# An antibody Fv against a clostridial DUF5082 protein

## Sequences and site

Target, a DUF5082 domain-containing protein from Clostridium (possibly a single domain): MGDKEYYKTKMVEYEKARDKLASYKEELDRYLDSCRTDFKDFNTVYEASYNLQGEVMDNFNYKSEDFSKEVNQLFGKIEDDISIIDNQRAEADELYNKYRQLYEEACECDN

Starting Fv: VH: QVQLQQSGTELVMPGASVKMSCKASGYTFTDYDMHWVKQRPGQGLEWIGSIYPGKGKTSHNEKFKGKATLTVDESSSTAYMQLSSLTSEDSAVYFCSRVDPPLGVADYWGQGTSVTVSS VL: DIVLTQSPAILSVSPGERVSFSCRASQNVYQLLHWYQQRTNESPRLIIKYDDMLESGIPSRFSGSGSGTDFTLSINSVESEDIADYYCQQSTYDPTTFGGGTKLELK

The predicted pose of the binder on its target:
């Protein structure tokens, strides 16, 4: 494989990797937004029940606190995954630009 | 042409240490991570750790902390792994591999160094 | 740590058959899932990277696919030279991990 062909191959591979990682990041962003909206709606219901008393309220408050803890853990995991994937996407984009420049320089030498 | 040339077979006594090498050529040594992988006879691949030659930054599988020490010599484009306090569990083939730092894929592998710990 | 479970441990096939290798991750590893071939007494060789991208020099009978936690390596017509152990690797999460492997053998 000559240098020009090698550079083009690497350029295309990193472009594809970058674009797939970008698609996953967008999907996770949308999923996180959806989860935050649902959690906001849950909190509205919780506030509406705030004036209830007795055994029903005690059981509701206990389950609500557990659910909120689980939801916050989910938000944290999604945010961590977004950060990981975006860093990998940025690194792939950097390598794409490196090999695009190398390929373009190799093409200029042929002219 | 990318090439990873590993040092030769080692036959050692229990409790000893061994240091093996992986000489890289055909690419810019400091642009890629170097990974080390263990394979016991008839068994799968197990990641030991990695070193980034430009900074000497290392990462280890927790199982191999204290067992494996990773170093590099930039001037000779050579990576090293030292295994200490050898037992029969350390008898294996050890591979070095070049890994694409952003994406973590091992695109070139050395031929392996066989270590036999005999009692 | 991310556990990659490969199944089955052994695949026995006749030449020309289509075969599929399974790799299941303990959580979503997105696309940073790679496949390696290791023939007897040889080093591993990269065959598929980033889930479905064929490495240069690898025959087109090999393909990769997957989503979420389930990934598949396929050979559409097995040849005798394909007899080897096959491993998946994830590189999304530290530490990087390998599957336990699947041995391909001829009947």
């Amino acid at each position: 494989m000559g240098d020009k062909e090698y550079y083009k191959t690497k350029m295309v591979e990193y472009e594809k990797a970058r674009d797939k990682l970008a698609s996953y990041k967008e999907e996770l962003d949308r999923y996180l937004d959806s989860c935050r909206t649902d959690f906001k709606d849950f909190n509205t219901v919780y506030e509406a029940s705030y004036n209830l008393q007795g055994e029903v309220m005690d059981n509701f408050n206990y389950k609500s606190e557990d659910f909120s803890k689980e939801v916050n853990q989910l938000f944290g995991k999604i945010e961590d995954d977004i950060s990981i994937i975006d860093n990998q996407r940025a690194e792939a984009d950097e390598l794409y630009n490196k090999y695009r420049q190398l390929y373009e320089e190799a093409c200029e030498c042929d002219n | 042409q990318v090439q990873l040339q590993q040092s030769g077979t080692e036959l050692v006594m229990p409790g000893a240490s061994v240091k093996m090498s992986c000489k890289a050529s055909g690419y810019t040594f400091t642009d890629y991570d170097m990974h080390w992988v263990k394979q016991r006879p008839g068994q799968g691949l197990e990641w030991i750790g990695s070193i980034y030659p430009g900074k000497g930054k290392t990462s280890h599988n927790e199982k191999f902390k204290g067992k494996a020490t990773l170093t590099v010599d930039e001037s000779s484009s050579t990576a090293y792994m030292q295994l200490s306090s050898l037992t029969s569990e350390d008898s294996a083939v050890y591979f070095c591999s070049r890994v694409d730092p952003p994406l973590g894929v091992a695109d070139y592998w050395g031929q392996g160094t066989s270590v036999t710990v005999s009692s | 740590d991310i556990v990659l479970t490969q199944s089955p441990a052994i695949l026995s096939v006749s030449p020309g058959e289509r075969v599929s290798f399974s790799c299941r991750a303990s959580q979503n590893v997105y696309q940073l899932l790679h496949w390696y071939q290791q023939r007897t007494n040889e080093s591993p060789r990269l065959i598929i990277k980033y889930d479905d991208m064929l490495e240069s020099g690898i025959p087109s009978r090999f393909s990769g696919s997957g989503s979420g936690t389930d990934f598949t390596l396929s050979i559409n017509s097995v040849e005798s030279e394909d007899i080897a152990d096959y491993y998946c690797q994830q590189s999304t999460y530290d530490p990087t991990t390998f599957g336990g492997g699947t041995k391909l053998e001829l009947k």

The site was almost entirely helical, spanning Tyr6 to Leu28 and Lys77 to Tyr99 and mixing nonpolar and charged side chains. Heavy- and light-chain residues carry the prefixes H: and L:, target residues carry none, and numbering is sequential along each chain. All structures and binding outcomes were computed, and none was measured. Each candidate was built from and compared with the reference, the best design up to that point.

## The Tyr24 and Leu95 patches

For L:Y30F with L:Y50F, the prediction was better binding. L:Phe30 in CDR-L1 gave up a hydrogen bond to Asp81 but still lay against Tyr24, Leu28 and Ile85, while L:Phe50 in CDR-L2 remained on Ala17. These largely nonpolar surfaces may suit rings without hydroxyls, although neither substitution was tested alone. The candidate became the reference.

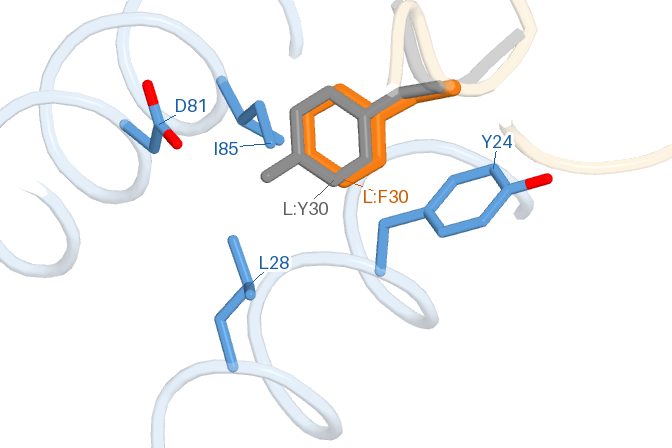
L:Y30F beside Tyr24, Leu28, Asp81 and Ile85, with the old side chain in gray, the new one in orange and target residues in blue. Only one of the repeated predictions is pictured each time, with dashes for its possible hydrogen bonds; the text follows the consensus of the predictions, so the two can differ.

When H:Y32V and H:P102K were introduced, predicted binding was greatly weakened. H:Tyr32 had only grazed Tyr6 and Tyr99, whereas H:Pro102 in CDR-H3 had rested on Glu91 and Leu95. The candidate could not be placed reliably on the target, so its contacts offered no explanation.

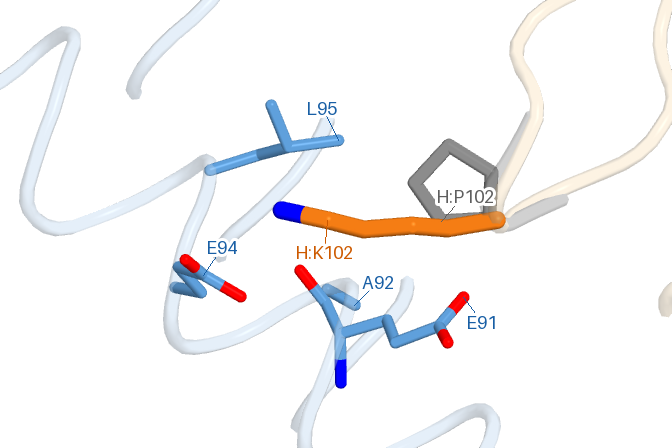
H:P102K laid onto the earlier pose, near Glu91, Ala92, Glu94 and Leu95.

Pairing H:P102K with L:Q31E also weakened predicted binding sharply, again without a dependable pose. L:Gln31 had hydrogen-bonded to the Ala17 backbone, a role poorly suited to glutamate, and touched Lys20, Leu21 and Tyr24. Lysine was common to both failed pairs, suggesting that its charge or flexibility fitted badly against Leu95 despite the nearby glutamates.

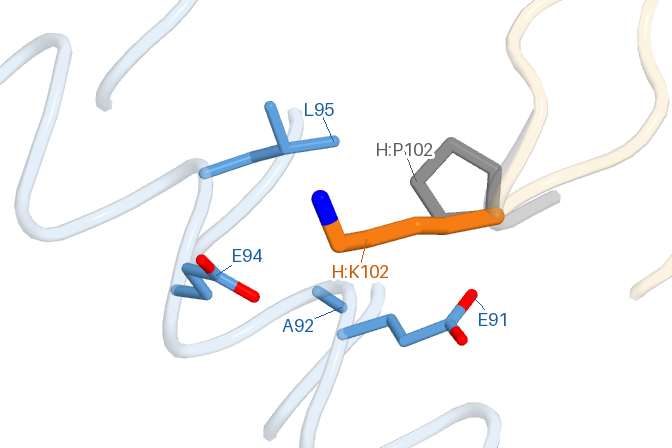
H:P102K superposed on the earlier pose, with Glu91, Ala92, Glu94 and Leu95.

The expected result of L:F30D with L:Y93R was much worse binding. L:Asp30 made no lasting contact where the ring had covered Tyr24, Leu28 and Ile85. In CDR-L3, L:Arg93 hydrogen-bonded to Tyr24, whereas the tyrosine had bonded to Asp81 and packed against Ile84. The pose shifted, plausibly because charges had replaced rings on nonpolar surface.

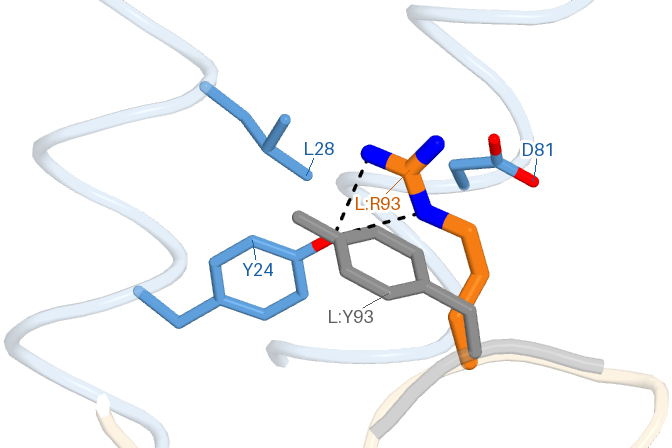
L:Y93R near Tyr24, Leu28 and Asp81, with the old binder laid onto the new pose.

## CDR-L3 and the heavy-chain loops

With H:P102L and L:Y93F in place, modelled binding was essentially unchanged. H:Leu102 kept Glu91 and Leu95 and also reached Tyr14 and Ala92. L:Phe93 stayed on Ile84 but lost the Asp81 hydrogen bond. Both positions appeared to tolerate nonpolar replacements, though a gain and a loss might have cancelled. The reference was retained.

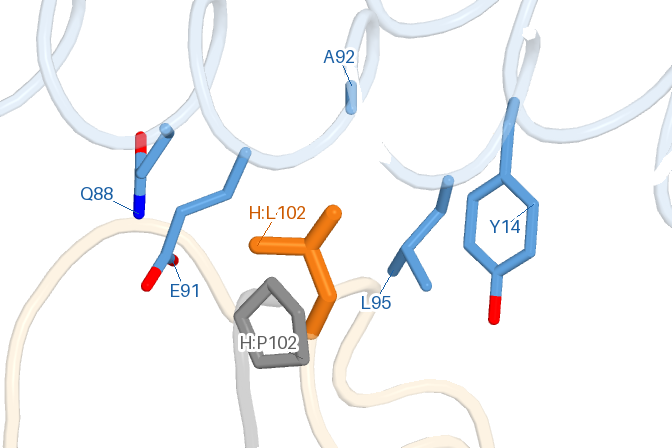
H:P102L among Tyr14, Gln88, Glu91, Ala92 and Leu95.

L:Q27N with L:S91F weakened predicted binding. L:Asn27 remained peripheral, near Lys77 and Asp81. L:Phe91 lost the serine's faint contact with Gln88, and L:Tyr93 lost its hold on Asp81. The bulky ring may have disturbed CDR-L3 without finding a surface of its own.

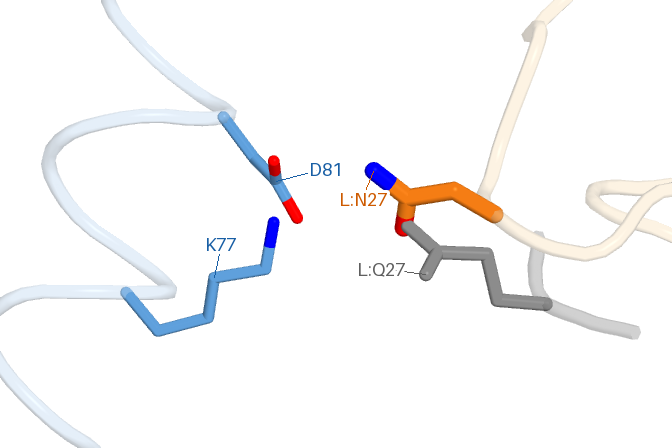
L:Q27N beside Lys77 and Asp81.

For L:Q31G with L:S91G, the prediction was better binding. L:Gly31 surrendered the glutamine's hydrogen bond and packing, only brushing Lys20 and Tyr24. However, the backbones of L:Gly91 and H:Pro102 both gained hydrogen bonds to Gln88, and H:Asp100 formed a salt bridge with Lys10. Removing side chains may have let the loops settle more favorably against the helices. Both glycines entered the reference.

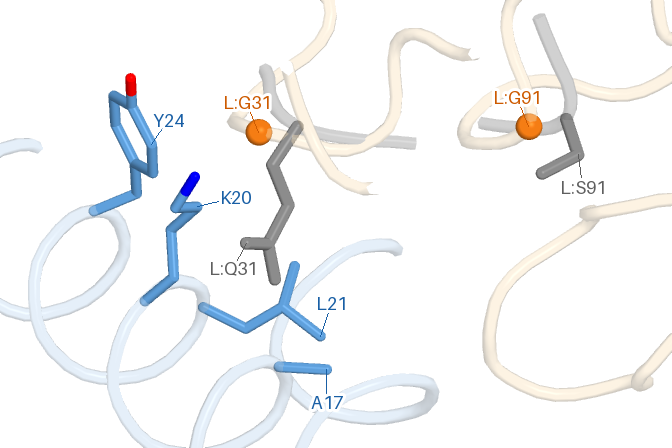
L:Q31G and L:S91G, shown with Ala17, Lys20, Leu21 and Tyr24.

When H:Y32H and L:T92Y were added, predicted binding stayed about the same. H:His32 was as marginal as the tyrosine before it. L:Tyr92 hydrogen-bonded to Asp81 and packed against Ile84 and Ile85, which threonine had scarcely reached. CDR-H3 meanwhile lost its backbone bond to Gln88 and the H:Leu103 contact with Tyr14, perhaps offsetting that gain. Neither substitution was kept.

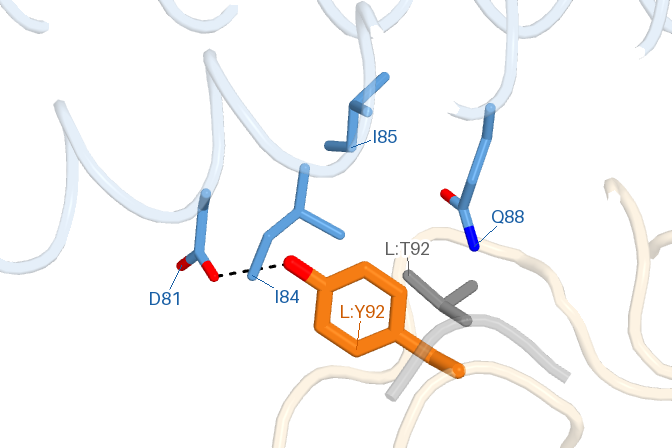
L:T92Y against Asp81, Ile84, Ile85 and Gln88.

H:Y32F with H:D100I left computed binding essentially unchanged and was not adopted. H:Phe32 made no stable contact, and H:Ile100 lost the aspartate's salt bridge to Lys10 and hydrogen bond to Tyr14. The H:Asp31 bridge to Lys98 also disappeared. These polar contacts seemed replaceable, possibly because H:Pro102 and H:Leu103 found new packing on Gln88.

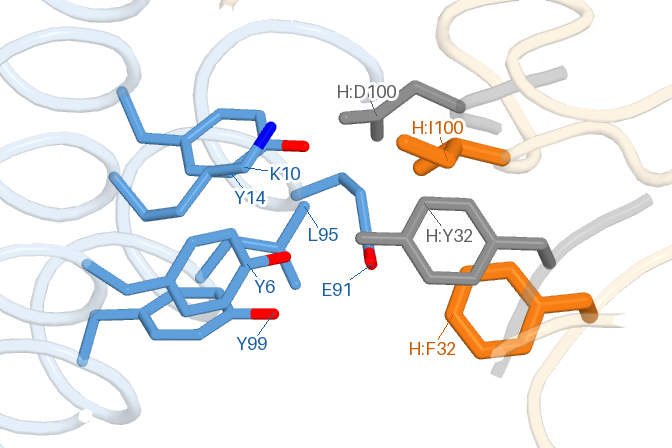
H:D100I and H:Y32F, shown with Tyr6, Lys10, Tyr14, Glu91, Leu95 and Tyr99.

## Around Lys20, Leu21 and Glu91

The expected result of H:P101H with L:L32I was better binding. H:His101 packed against Glu91, which the smaller proline had hardly reached, and L:Ile32 preserved the contact with Leu21. Hydrogen bonds appeared from H:Tyr32 to Tyr99 and from H:Arg98 to Tyr6, while H:Asp107 replaced H:Asp100 as the partner of Lys10. The gain may have reflected this wider rearrangement. The pair was carried forward.

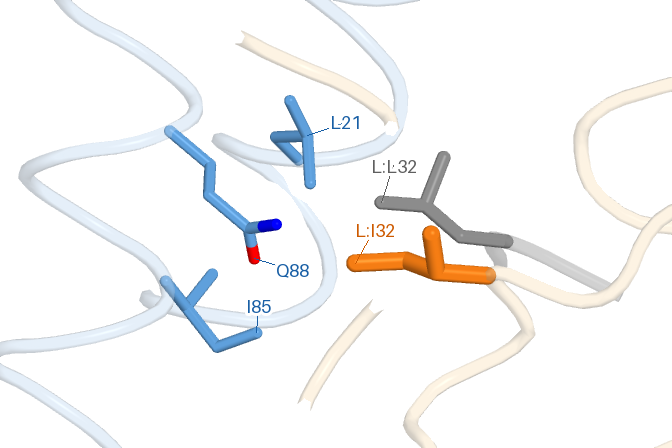
L:L32I near Leu21, Ile85 and Gln88.

When H:Y32K and L:F50L were introduced, predicted binding fell steeply. H:Lys32 traded the Tyr99 hydrogen bond for one to Tyr14, and H:His101 left Glu91. L:Phe50 had by then spanned Ala17, Lys20, Leu21 and Tyr24, with a backbone hydrogen bond to Lys20. Leucine retained only packing on Ala17 and Lys20, suggesting that this surface needed a broad ring, although the lysine could also have contributed.

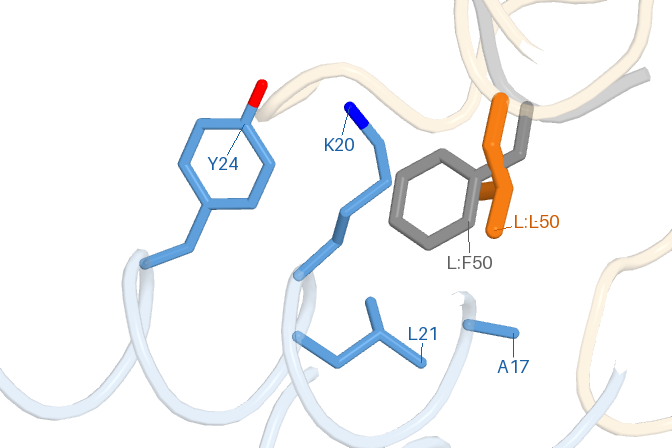
L:F50L beside Ala17, Lys20, Leu21 and Tyr24.

L:F30L with L:D52W greatly weakened modelled binding. L:Leu30 kept Asp81 and Ile85 but no longer reached Tyr24 or Leu28. L:Trp52 lay against Lys20 without the aspartate's salt bridge. Both substitutions were hydrophobic, yet one apparently lacked the reach to join the helices and the other removed a complementary charge.

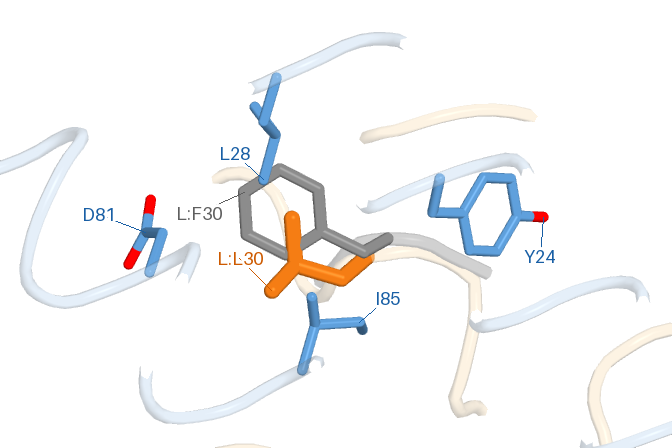
L:F30L among Tyr24, Leu28, Asp81 and Ile85.

## Light-chain aromatic positions

For H:H101S with L:F30Y, the prediction was worse binding. L:Tyr30 preserved the ring's packing and restored the Asp81 hydrogen bond. H:Ser101 lost Glu91 and only skimmed Leu95, and neighboring H:Pro102 came off Ala92. The contacts pointed more toward the smaller CDR-H3 side chain than toward the added hydroxyl.

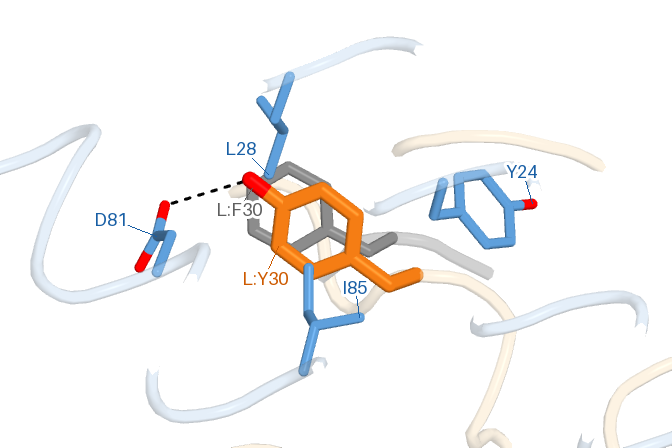
L:F30Y with Tyr24, Leu28, Asp81 and Ile85.

When L:F30Y was combined with L:G31S, predicted binding was essentially unchanged, and the reference stood. L:Tyr30 again bonded to Asp81, and L:Ser31 packed against and hydrogen-bonded to Tyr24, which glycine had barely met. The heavy chain lost its bonds to Tyr6 and Tyr99. Tyrosine was therefore tolerated here, strengthening the inference that H:H101S had caused the previous decline.

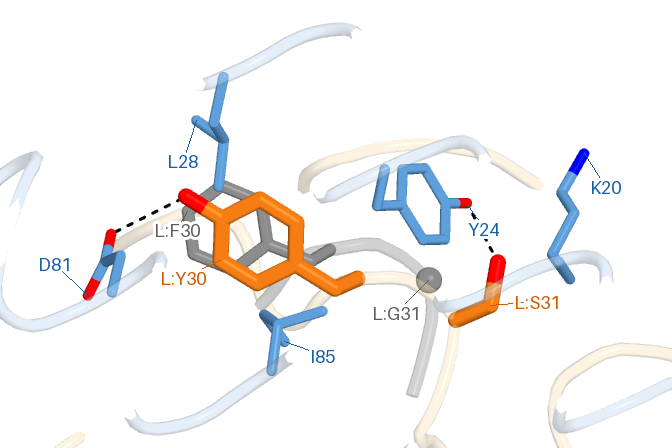
L:F30Y and L:G31S near Lys20, Tyr24, Leu28, Asp81 and Ile85.

L:F50Y with L:Y93N weakened predicted binding and shifted the pose. L:Tyr50 moved off Leu21 and Tyr24 toward Lys16, while L:Asn93 lost Asp81 and Ile84. As with arginine, removing the ring at position 93 accompanied a displaced binder, though the effect of L:F50Y could not be separated.

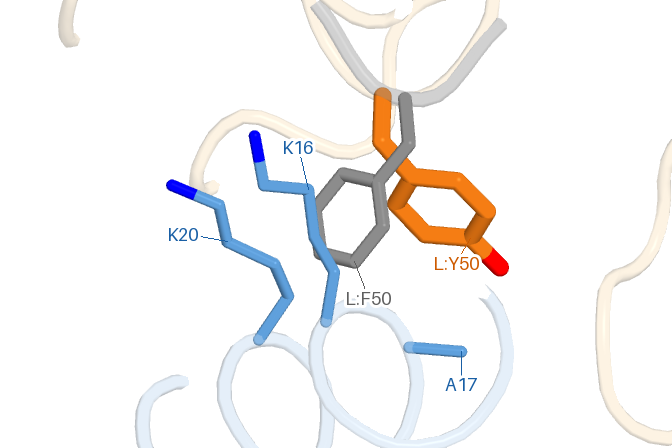
L:F50Y near Lys16, Ala17 and Lys20, with the old binder laid onto the new pose.

## The assembled interface

The best design combined L:Y30F, L:Y50F, L:Q31G, L:S91G, H:P101H and L:L32I. It was predicted to bind far better than the starting Fv, with a confidently modelled interface.

Its sequence: VH: QVQLQQSGTELVMPGASVKMSCKASGYTFTDYDMHWVKQRPGQGLEWIGSIYPGKGKTSHNEKFKGKATLTVDESSSTAYMQLSSLTSEDSAVYFCSRVDHPLGVADYWGQGTSVTVSS VL: DIVLTQSPAILSVSPGERVSFSCRASQNVFGILHWYQQRTNESPRLIIKFDDMLESGIPSRFSGSGSGTDFTLSINSVESEDIADYYCQQGTYDPTTFGGGTKLELK

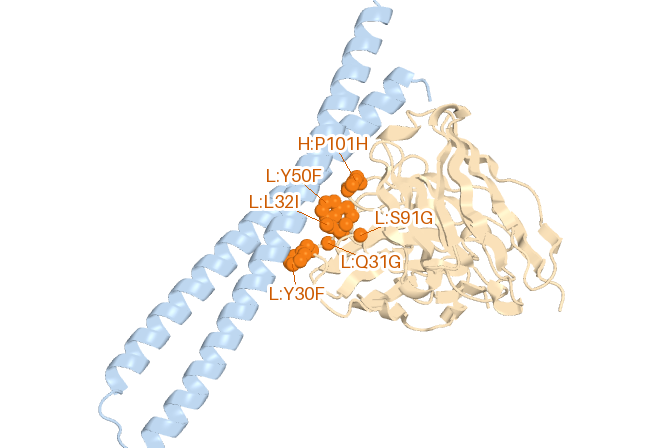
The whole complex, with the target in pale blue, the binder in pale orange and side chains that differ from the start as orange spheres.

Although no substitution was tested alone, the predictions favored aromatic rings at three light-chain positions: L:30 across Tyr24, Leu28 and Ile85, L:50 across Ala17 to Tyr24, and L:93 on Ile84. They also favored small residues at L:31 and L:91, an aliphatic L:32 on Leu21, and retention of L:Asp52 opposite Lys20. In CDR-H3, they favored H:His101 against Glu91 and proline or leucine at H:102 against Leu95.

Extra hydrogen bonds did not reliably improve predicted binding. The changes to avoid, on this evidence, were charged or smaller replacements for the three rings, lysine at H:102, bulk at L:91, tryptophan at L:52, serine at H:101 and, less certainly, nonaromatic residues at H:32.